A surface of small side chains set among charges of both signs poses an awkward chemical problem: a binder must cover the nonpolar parts without stranding the charged ones. Such was this largely helical site on an antitoxin from Alphaproteobacteria, approached here with an antibody Fv. None of these binders was made or assayed, so every structure and binding effect is a prediction.

Target sequence: MNEMQLKDAKAKLSAVVDRAVAGEPTVITRHGRKEAVLVSFDEWQRIAKVPSFAELLLAFPGEPGDIPDRSRKPARALRDASR

Starting Fv: VH: EVQLQQSGPELVKPGASVKMSCKASGYISTFYAMHWVKQKPGQGLEWIGYITPLRGTTKYNEKFKGKATLTSDKSSSTAYMELSSLTSEDSAVYYCARGYEMEYWGQGTLVTVSA VL: DIVMTQSPATLSVTPGDRVSLSCRASQSGDFPVHWYRQKSHESPRLLIKYVPDLDSGIPSRFSGSGSGSDFTLSINSVEPEDVGVYYCQNSPNMLFTFGSGTKLEIK

Structure prediction before any mutation:
Amino acid sequence: MNEMQLKDAKAKLSAVVDRAVAGEPTVITRHGRKEAVLVSFDEWQRIAKVPSFAELLLAFPGEPGDIPDRSRKPARALRDASR
Amino acid sequence: EVQLQQSGPELVKPGASVKMSCKASGYISTFYAMHWVKQKPGQGLEWIGYITPLRGTTKYNEKFKGKATLTSDKSSSTAYMELSSLTSEDSAVYYCARGYEMEYWGQGTLVTVSA
Amino acid sequence: DIVMTQSPATLSVTPGDRVSLSCRASQSGDFPVHWYRQKSHESPRLLIKYVPDLDSGIPSRFSGSGSGSDFTLSINSVEPEDVGVYYCQNSPNMLFTFGSGTKLEIK
């Protein structure tokens, strides 16, 4: 993943945004620490809409591997799910 | 060290299609766009488009919409370009190049369209 | 569409000369500009990214400058290995455009 110090990201902000839109996120560092990641708005929306485990189970009574993608649903389907 | 290995040369007839590959090795990531670039003999570089493997995000030069189709296979770290309805104007070397800065380049694939 | 115009088209020089290659974008903007060199029978090589930053491993005799619509690649003392075609490139609106190229030759 691409990494930049904060001062360099400030100087190149338009390029960092364009990179993210192309699907290349940038990790922002300060004093060698990874502090933030700049992602596209669309990627952020996909991350924010990951279904919870409970929602996945309720969507498919039966085989767990056949779970529909609900990434376009309104956020009311929220249970945070980590996998 | 990132290396890009492209498929071998192609000799094809007008009207046919050709699909070429670009396999990445070394430090691999789905977060880097793979660009494709055309160079006709003795001529300059012409950008075709990119595909970013993570989500399959693509963008095309308008000139190549309908001519070129970009795909990728994340599991094999391989990007593909298919050229359709070939004419003599498609005879060129085609490069893949990785990342927004195009820091790493493949060796090129020669396509020759001959009757 | 953006057009990247390079001049001169061909530059013939003697080793040790200081040279400057020009690249002009048809639109002014805050767009990143990169420079590549293509030696005969080789793939292009990134030299300068986000003018003026040198790519890793590029000799310090290379430098880039410019902003807006006018950019310059300089070689402060040309060596025989520097022969090849030099391309500038920018990517406004995620559309990547190469310049027309400048061929550098040794007399």

Numbering is sequential along each chain. Binder residues are labelled VH or VL, and unlabelled residues belong to the target. Each trial was built on and compared with the incumbent, the best design up to that point.

Trial 1 combined VH R55→L, VL Y50→V and VL S91→T, and was disfavored by the calculation. Neither this variant nor the starting design settled into a reliable pose, so no contacts could explain the result. The start remained the incumbent.

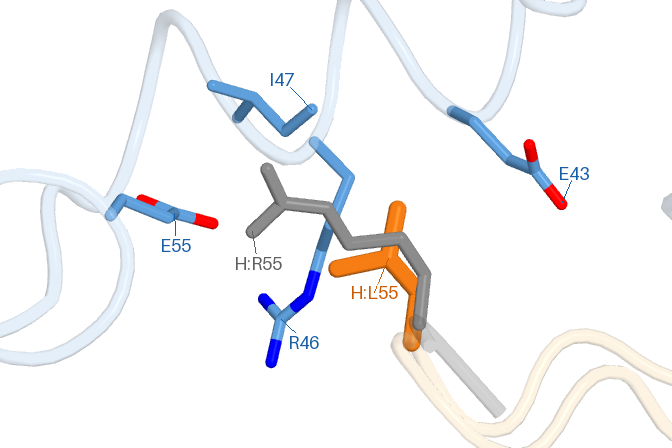
VH R55→L with target E43, R46, I47 and E55, the old binder overlaid on the new pose; in close-ups the old side chain is gray, the new one orange and the target blue. These views use one predicted model apiece and draw its polar contacts as dashes; the text counts only contacts that most of the models share.

In trial 2, VH A33→I, VH T52→R and VL M94→N were together expected to help. A defined pose emerged. VH I33, in CDR-H1, lay against A22 and E24 and hydrogen-bonded to E24 through its own backbone. VH R52, in CDR-H2, rested on G23 and formed a salt bridge with E43, though close to the positive R46. VL N94, in CDR-L3, leaned on D18 and hydrogen-bonded to its backbone. Isoleucine plausibly suited the small nonpolar patch at A22, and an amide the exposed backbone, but their shares could not be separated. All three mutations were carried forward.

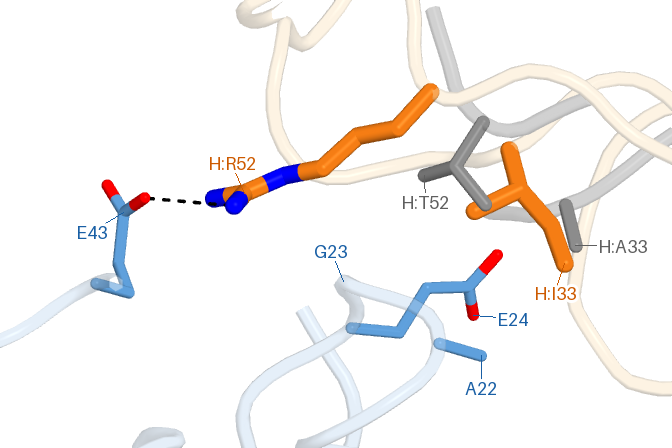
VH T52→R and VH A33→I with target A22, G23, E24 and E43.

Trial 3 paired VH F31→G with VH L54→R, and the calculation favored it. The phenylalanine had covered M1 and P25, whereas glycine only brushed G23 and E24. At VH 54, a leucine that grazed E43 became an arginine near the like-charged R46. Neither change looked like a gain locally, although VL P32 now met A15, perhaps because the Fv had reseated. This design became the incumbent.

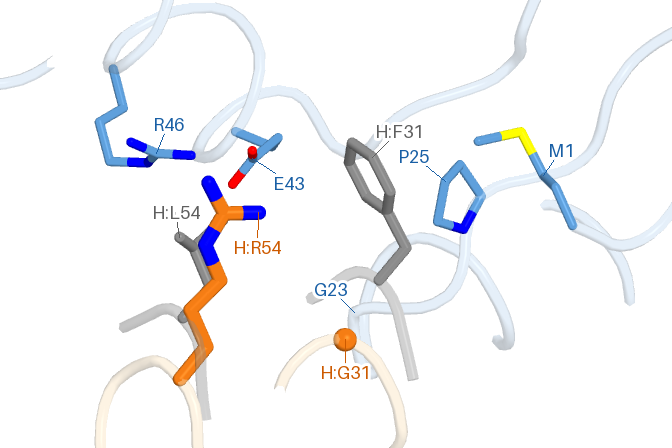
VH F31→G and VH L54→R with target M1, G23, P25, E43 and R46.

VL F31→Y, the sole mutation of trial 4, was expected to help. In CDR-L1, phenylalanine had found no lasting contact, but tyrosine lay along S14, A15 and D18 and hydrogen-bonded to D18. Its neighbor VL D30 gained packing on S14 and hydrogen bonds to the backbone of L13 and S14. The added hydroxyl probably helped settle the loop on the helix, outweighing the loss of VL Y50's contact with A15 and of the salt bridge from VL D53 to K12. The tyrosine was kept.

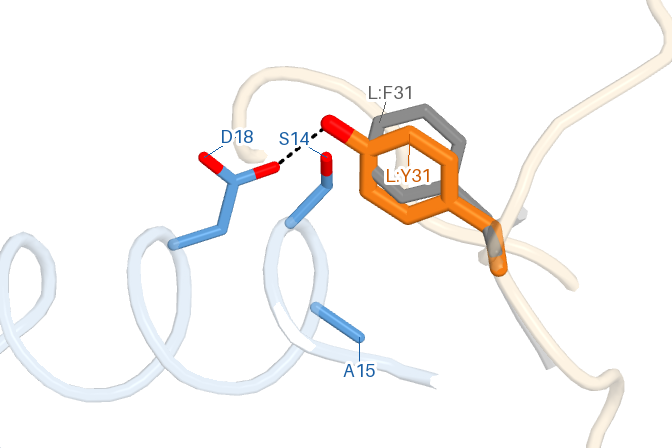
VL F31→Y with target S14, A15 and D18.

Trial 5 introduced VH R55→T, VL D30→E and VL N94→S, a set the calculation disfavored. Threonine gave up the arginine's salt bridge with E43 and its packing on the like-charged R46. VL E30 still hydrogen-bonded to S14 but lacked the aspartate's backbone bonds and its packing on K12 and S14. VL S94 held the D18 backbone without the asparagine's packing. VH E101 newly met R19, but every mutated position had shed contacts, and none could be singled out.

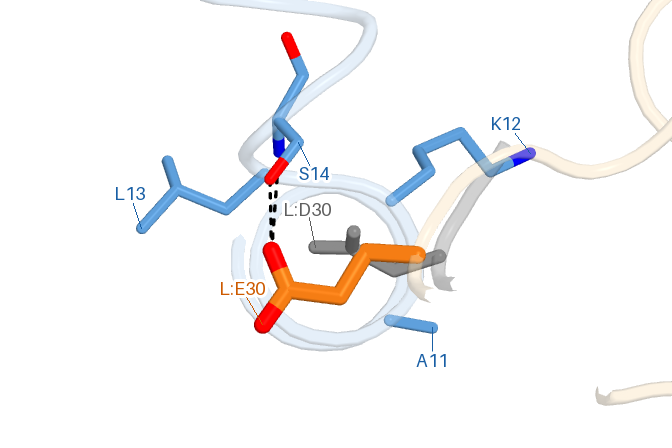
VL D30→E with target A11, K12, L13 and S14.

VH I33→L, VH Y50→K and VL D30→E, in trial 6, were expected to hurt. Leucine preserved the A22 contact and the backbone bond to E24, and added packing on E24. VL E30 stayed on K12 and S14, exchanging the bonds to the L13 and S14 backbone for a main-chain bond with A15, while VL D53 regained K12. The clearest loss was at VH 50, where lysine scarcely reached the A22 that tyrosine had covered. A flexible, charged chain may be a poor cover for a methyl group, though that mutation was not tested alone.

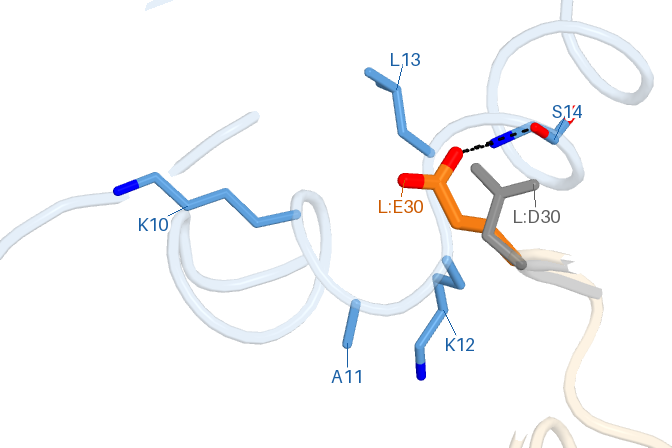
VL D30→E with target K10, A11, K12, L13 and S14, the old binder overlaid on the new pose.

Trial 7, VH E103→A with VL P92→K, left the prediction about level. VH 103 had no persistent target contact in either form, and lysine at VL 92 merely skimmed D18, as proline had, forming no salt bridge. Elsewhere, VL D30 lost its hydrogen bonds while VL Y50 recovered A15 and VL D53 recovered K12, shifts that may have cancelled. The incumbent stood.

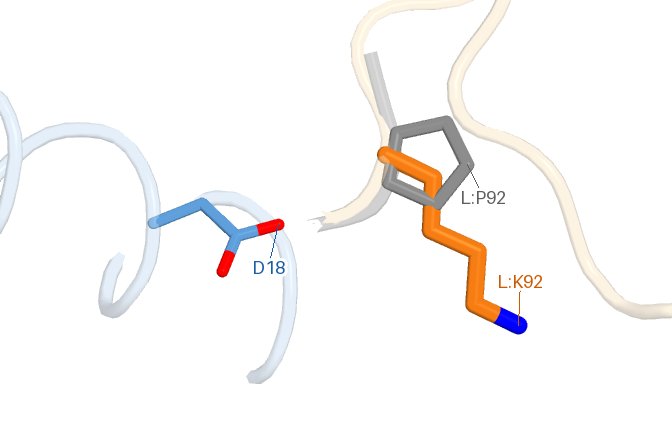
VL P92→K with target D18.

Trial 8 brought VH G99→H, VH Y100→I and VL P92→A, and was strongly disfavored by the calculation. No dependable pose survived. In CDR-H3, VH Y100 had spread across D18, R19 and A22, with its backbone bonded to E24, whereas VH G99 and VL P92 had only grazed E24 and D18, respectively. Exchanging that broad ring for a compact, branched side chain was the likeliest cause, although altered loop shapes could also have contributed.

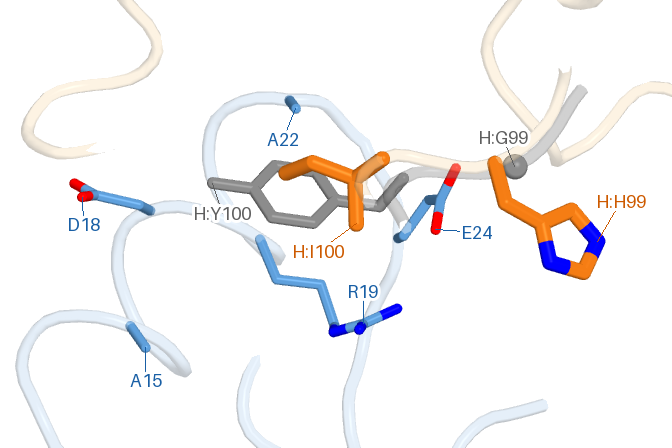
VH Y100→I and VH G99→H with target A15, D18, R19, A22 and E24.

With VH R52→N and VL N94→S, trial 9 was expected neither to help nor to hurt. Asparagine traded the G23 contact and E43 salt bridge for a hydrogen bond to the A22 backbone, and removed a positive charge from beside R46. Serine again kept the D18 backbone bond without the packing. The salt bridge thus seemed dispensable, possibly because nearby repulsion had offset it. Neither mutation was adopted.

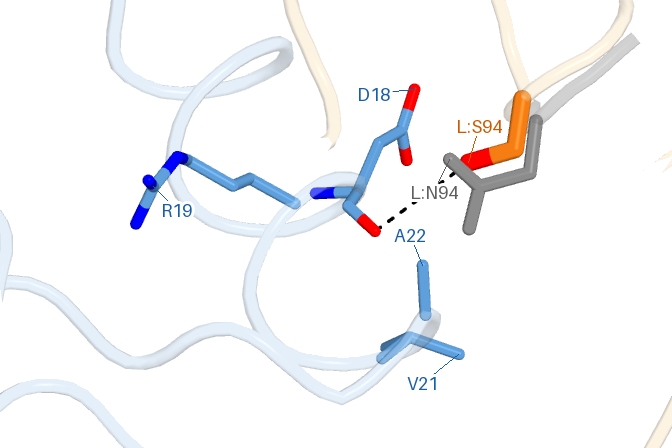
VL N94→S with target D18, R19, V21 and A22.

The calculation favored trial 10, which joined VH R52→P, VH G99→R and VL Y50→W. In CDR-L2, tyrosine had rested only on K12; tryptophan extended over M4, K12, A15, V16 and R19, and its backbone hydrogen-bonded to K12. The larger ring appeared to suit this patch of nonpolar side chains and the hydrocarbon stems of lysine and arginine. VH P52 gave up the arginine's contacts and hardly met A22, but adjacent VH P53 settled onto G23. VH R99 sat near the positive R19, with no evident benefit. All three entered the incumbent.

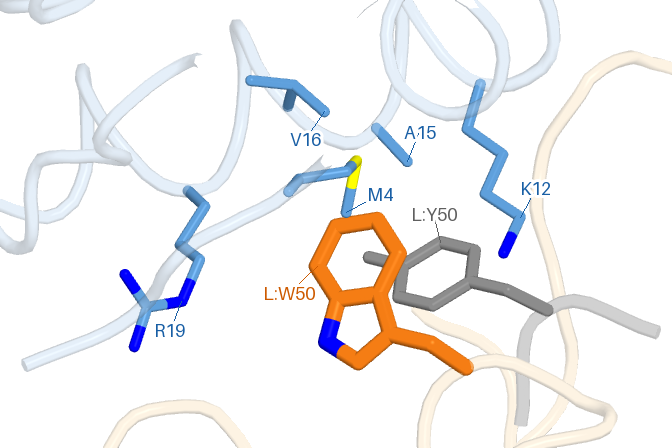
VL Y50→W with target M4, K12, A15, V16 and R19.

Trial 11 made VH R99→G, VL P32→S and VL P92→K, and was expected to hurt. Glycine removed the like-charge approach to R19, and VL K92 remained marginal at D18. VL P32 had nestled against K12 and A15, but serine only brushed A15, and VL D30 let go of S14. The proline may have both supplied nonpolar surface and braced CDR-L1, although the other mutations could not be excluded.

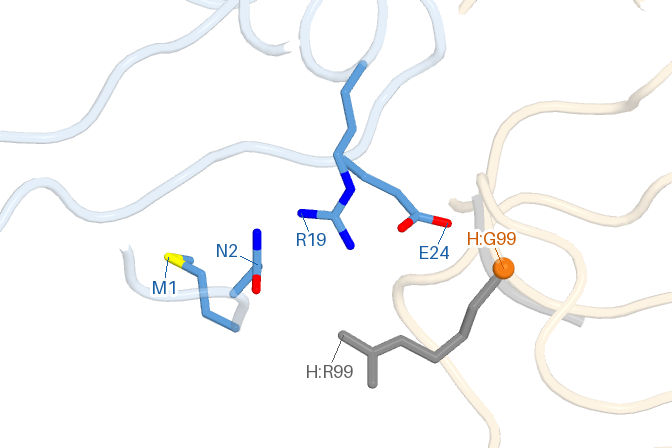
VH R99→G with target M1, N2, R19 and E24.

To VL P52→L, in trial 12, the calculation was essentially indifferent. Proline had been at the fringe of K12, and leucine made no sustained contact. VL D30 again released S14, which suggested that this contact was not decisive by itself. The proline stayed.

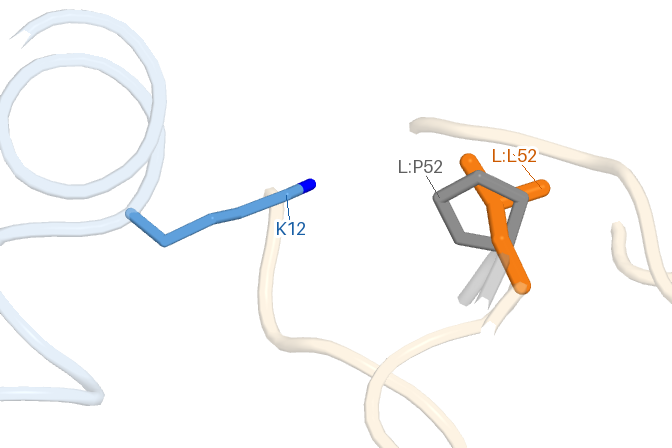
VL P52→L with target K12.

Trial 13 tested VL D30→E alone, with no appreciable predicted effect. Aspartate had packed on S14 and hydrogen-bonded to it and its backbone, while the longer glutamate only skimmed A11, K12 and S14. Those bonds apparently added little here, hinting that the accompanying mutations had mattered more in trials 5 and 6. The aspartate was retained.

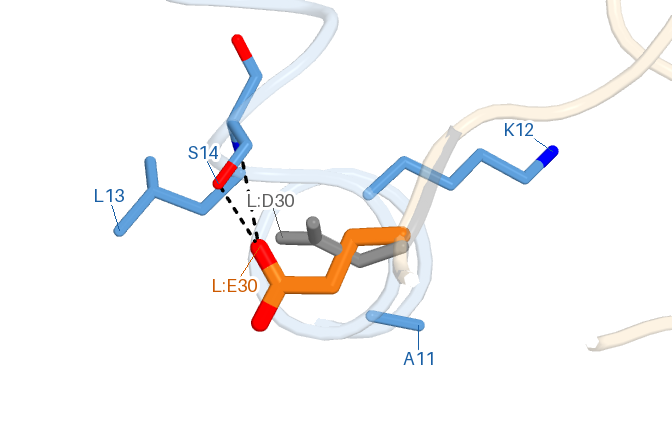
VL D30→E with target A11, K12, L13 and S14.

The reversion VL W50→Y, in trial 14, was disfavored by the calculation. Tyrosine kept K12 and A15 but lost M4, V16, R19 and the backbone bond to K12. A restored salt bridge between VL D53 and K12 did not compensate. This isolated change supported the inference that tryptophan's wider coverage mattered.

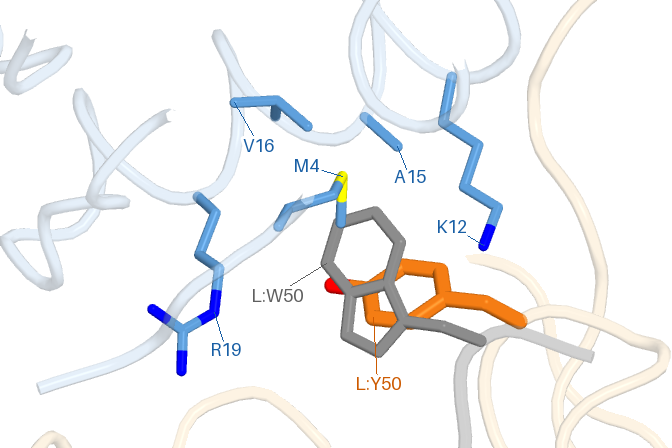
VL W50→Y with target M4, K12, A15, V16 and R19.

Trial 15 combined VH R99→G, VL P32→S and VL W50→Y, and was expected to hurt. Tyrosine now hydrogen-bonded to R19 but still missed M4 and V16, and serine lost the proline's packing on K12 and A15. Removing the charge beside R19 did not rescue the design, consistent with reduced cover of the helix being the larger effect.

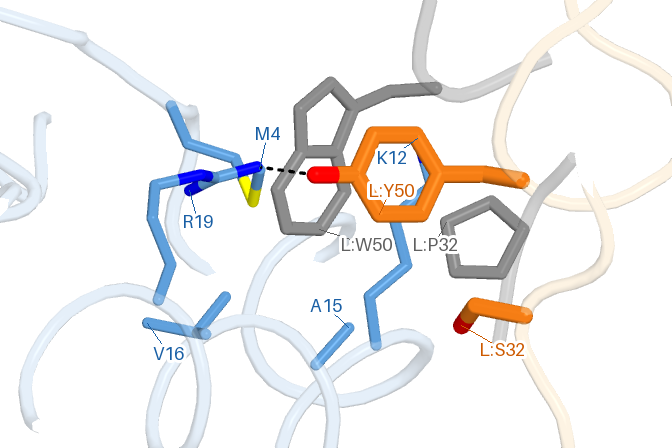
VL W50→Y and VL P32→S with target M4, K12, A15, V16 and R19.

The best design overall was that of trial 10, strongly favored by the calculation over the start, though its modelled interface was only moderately certain. It carried VH F31→G, A33→I, T52→P, L54→R and G99→R, with VL F31→Y, Y50→W and M94→N.

Final Fv: VH: EVQLQQSGPELVKPGASVKMSCKASGYISTGYIMHWVKQKPGQGLEWIGYIPPRRGTTKYNEKFKGKATLTSDKSSSTAYMELSSLTSEDSAVYYCARRYEMEYWGQGTLVTVSA VL: DIVMTQSPATLSVTPGDRVSLSCRASQSGDYPVHWYRQKSHESPRLLIKWVPDLDSGIPSRFSGSGSGSDFTLSINSVEPEDVGVYYCQNSPNNLFTFGSGTKLEIK

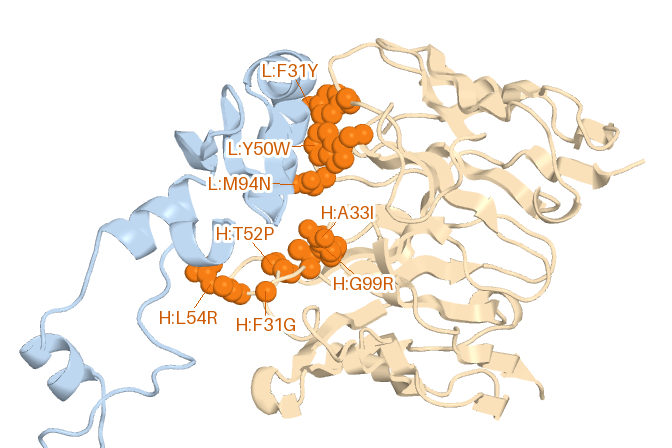
The final complex, with the target pale blue, the binder pale orange and side chains that differ from the start as orange spheres.

The predictions favored broad aromatic and nonpolar cover of the helix from K12 to A22. The firmest evidence was for tryptophan at VL 50, over the M4, A15 and V16 patch, and tyrosine at VL 31, beside S14 and A15. Grouped mutations also pointed to tyrosine at VH 100 across D18, R19 and A22, tyrosine at VH 50 and an aliphatic residue at VH 33 on A22, and proline at VL 32. Hydrogen bonds from the VH 33 and VH 100 backbone to E24, and from a small polar side chain at VL 94 to the D18 backbone, completed the core. Charge was less clear-cut: the final model paired VH R54 with E43 and VH E101 with R19, but each also lay near a like charge. The calculation tolerated the changes tried at VL 52 and, together, VL 92 and VH 103, as well as either acid at VL 30. It argued against shrinking the central aromatics or trading their coverage for an extra salt bridge or hydrogen bond.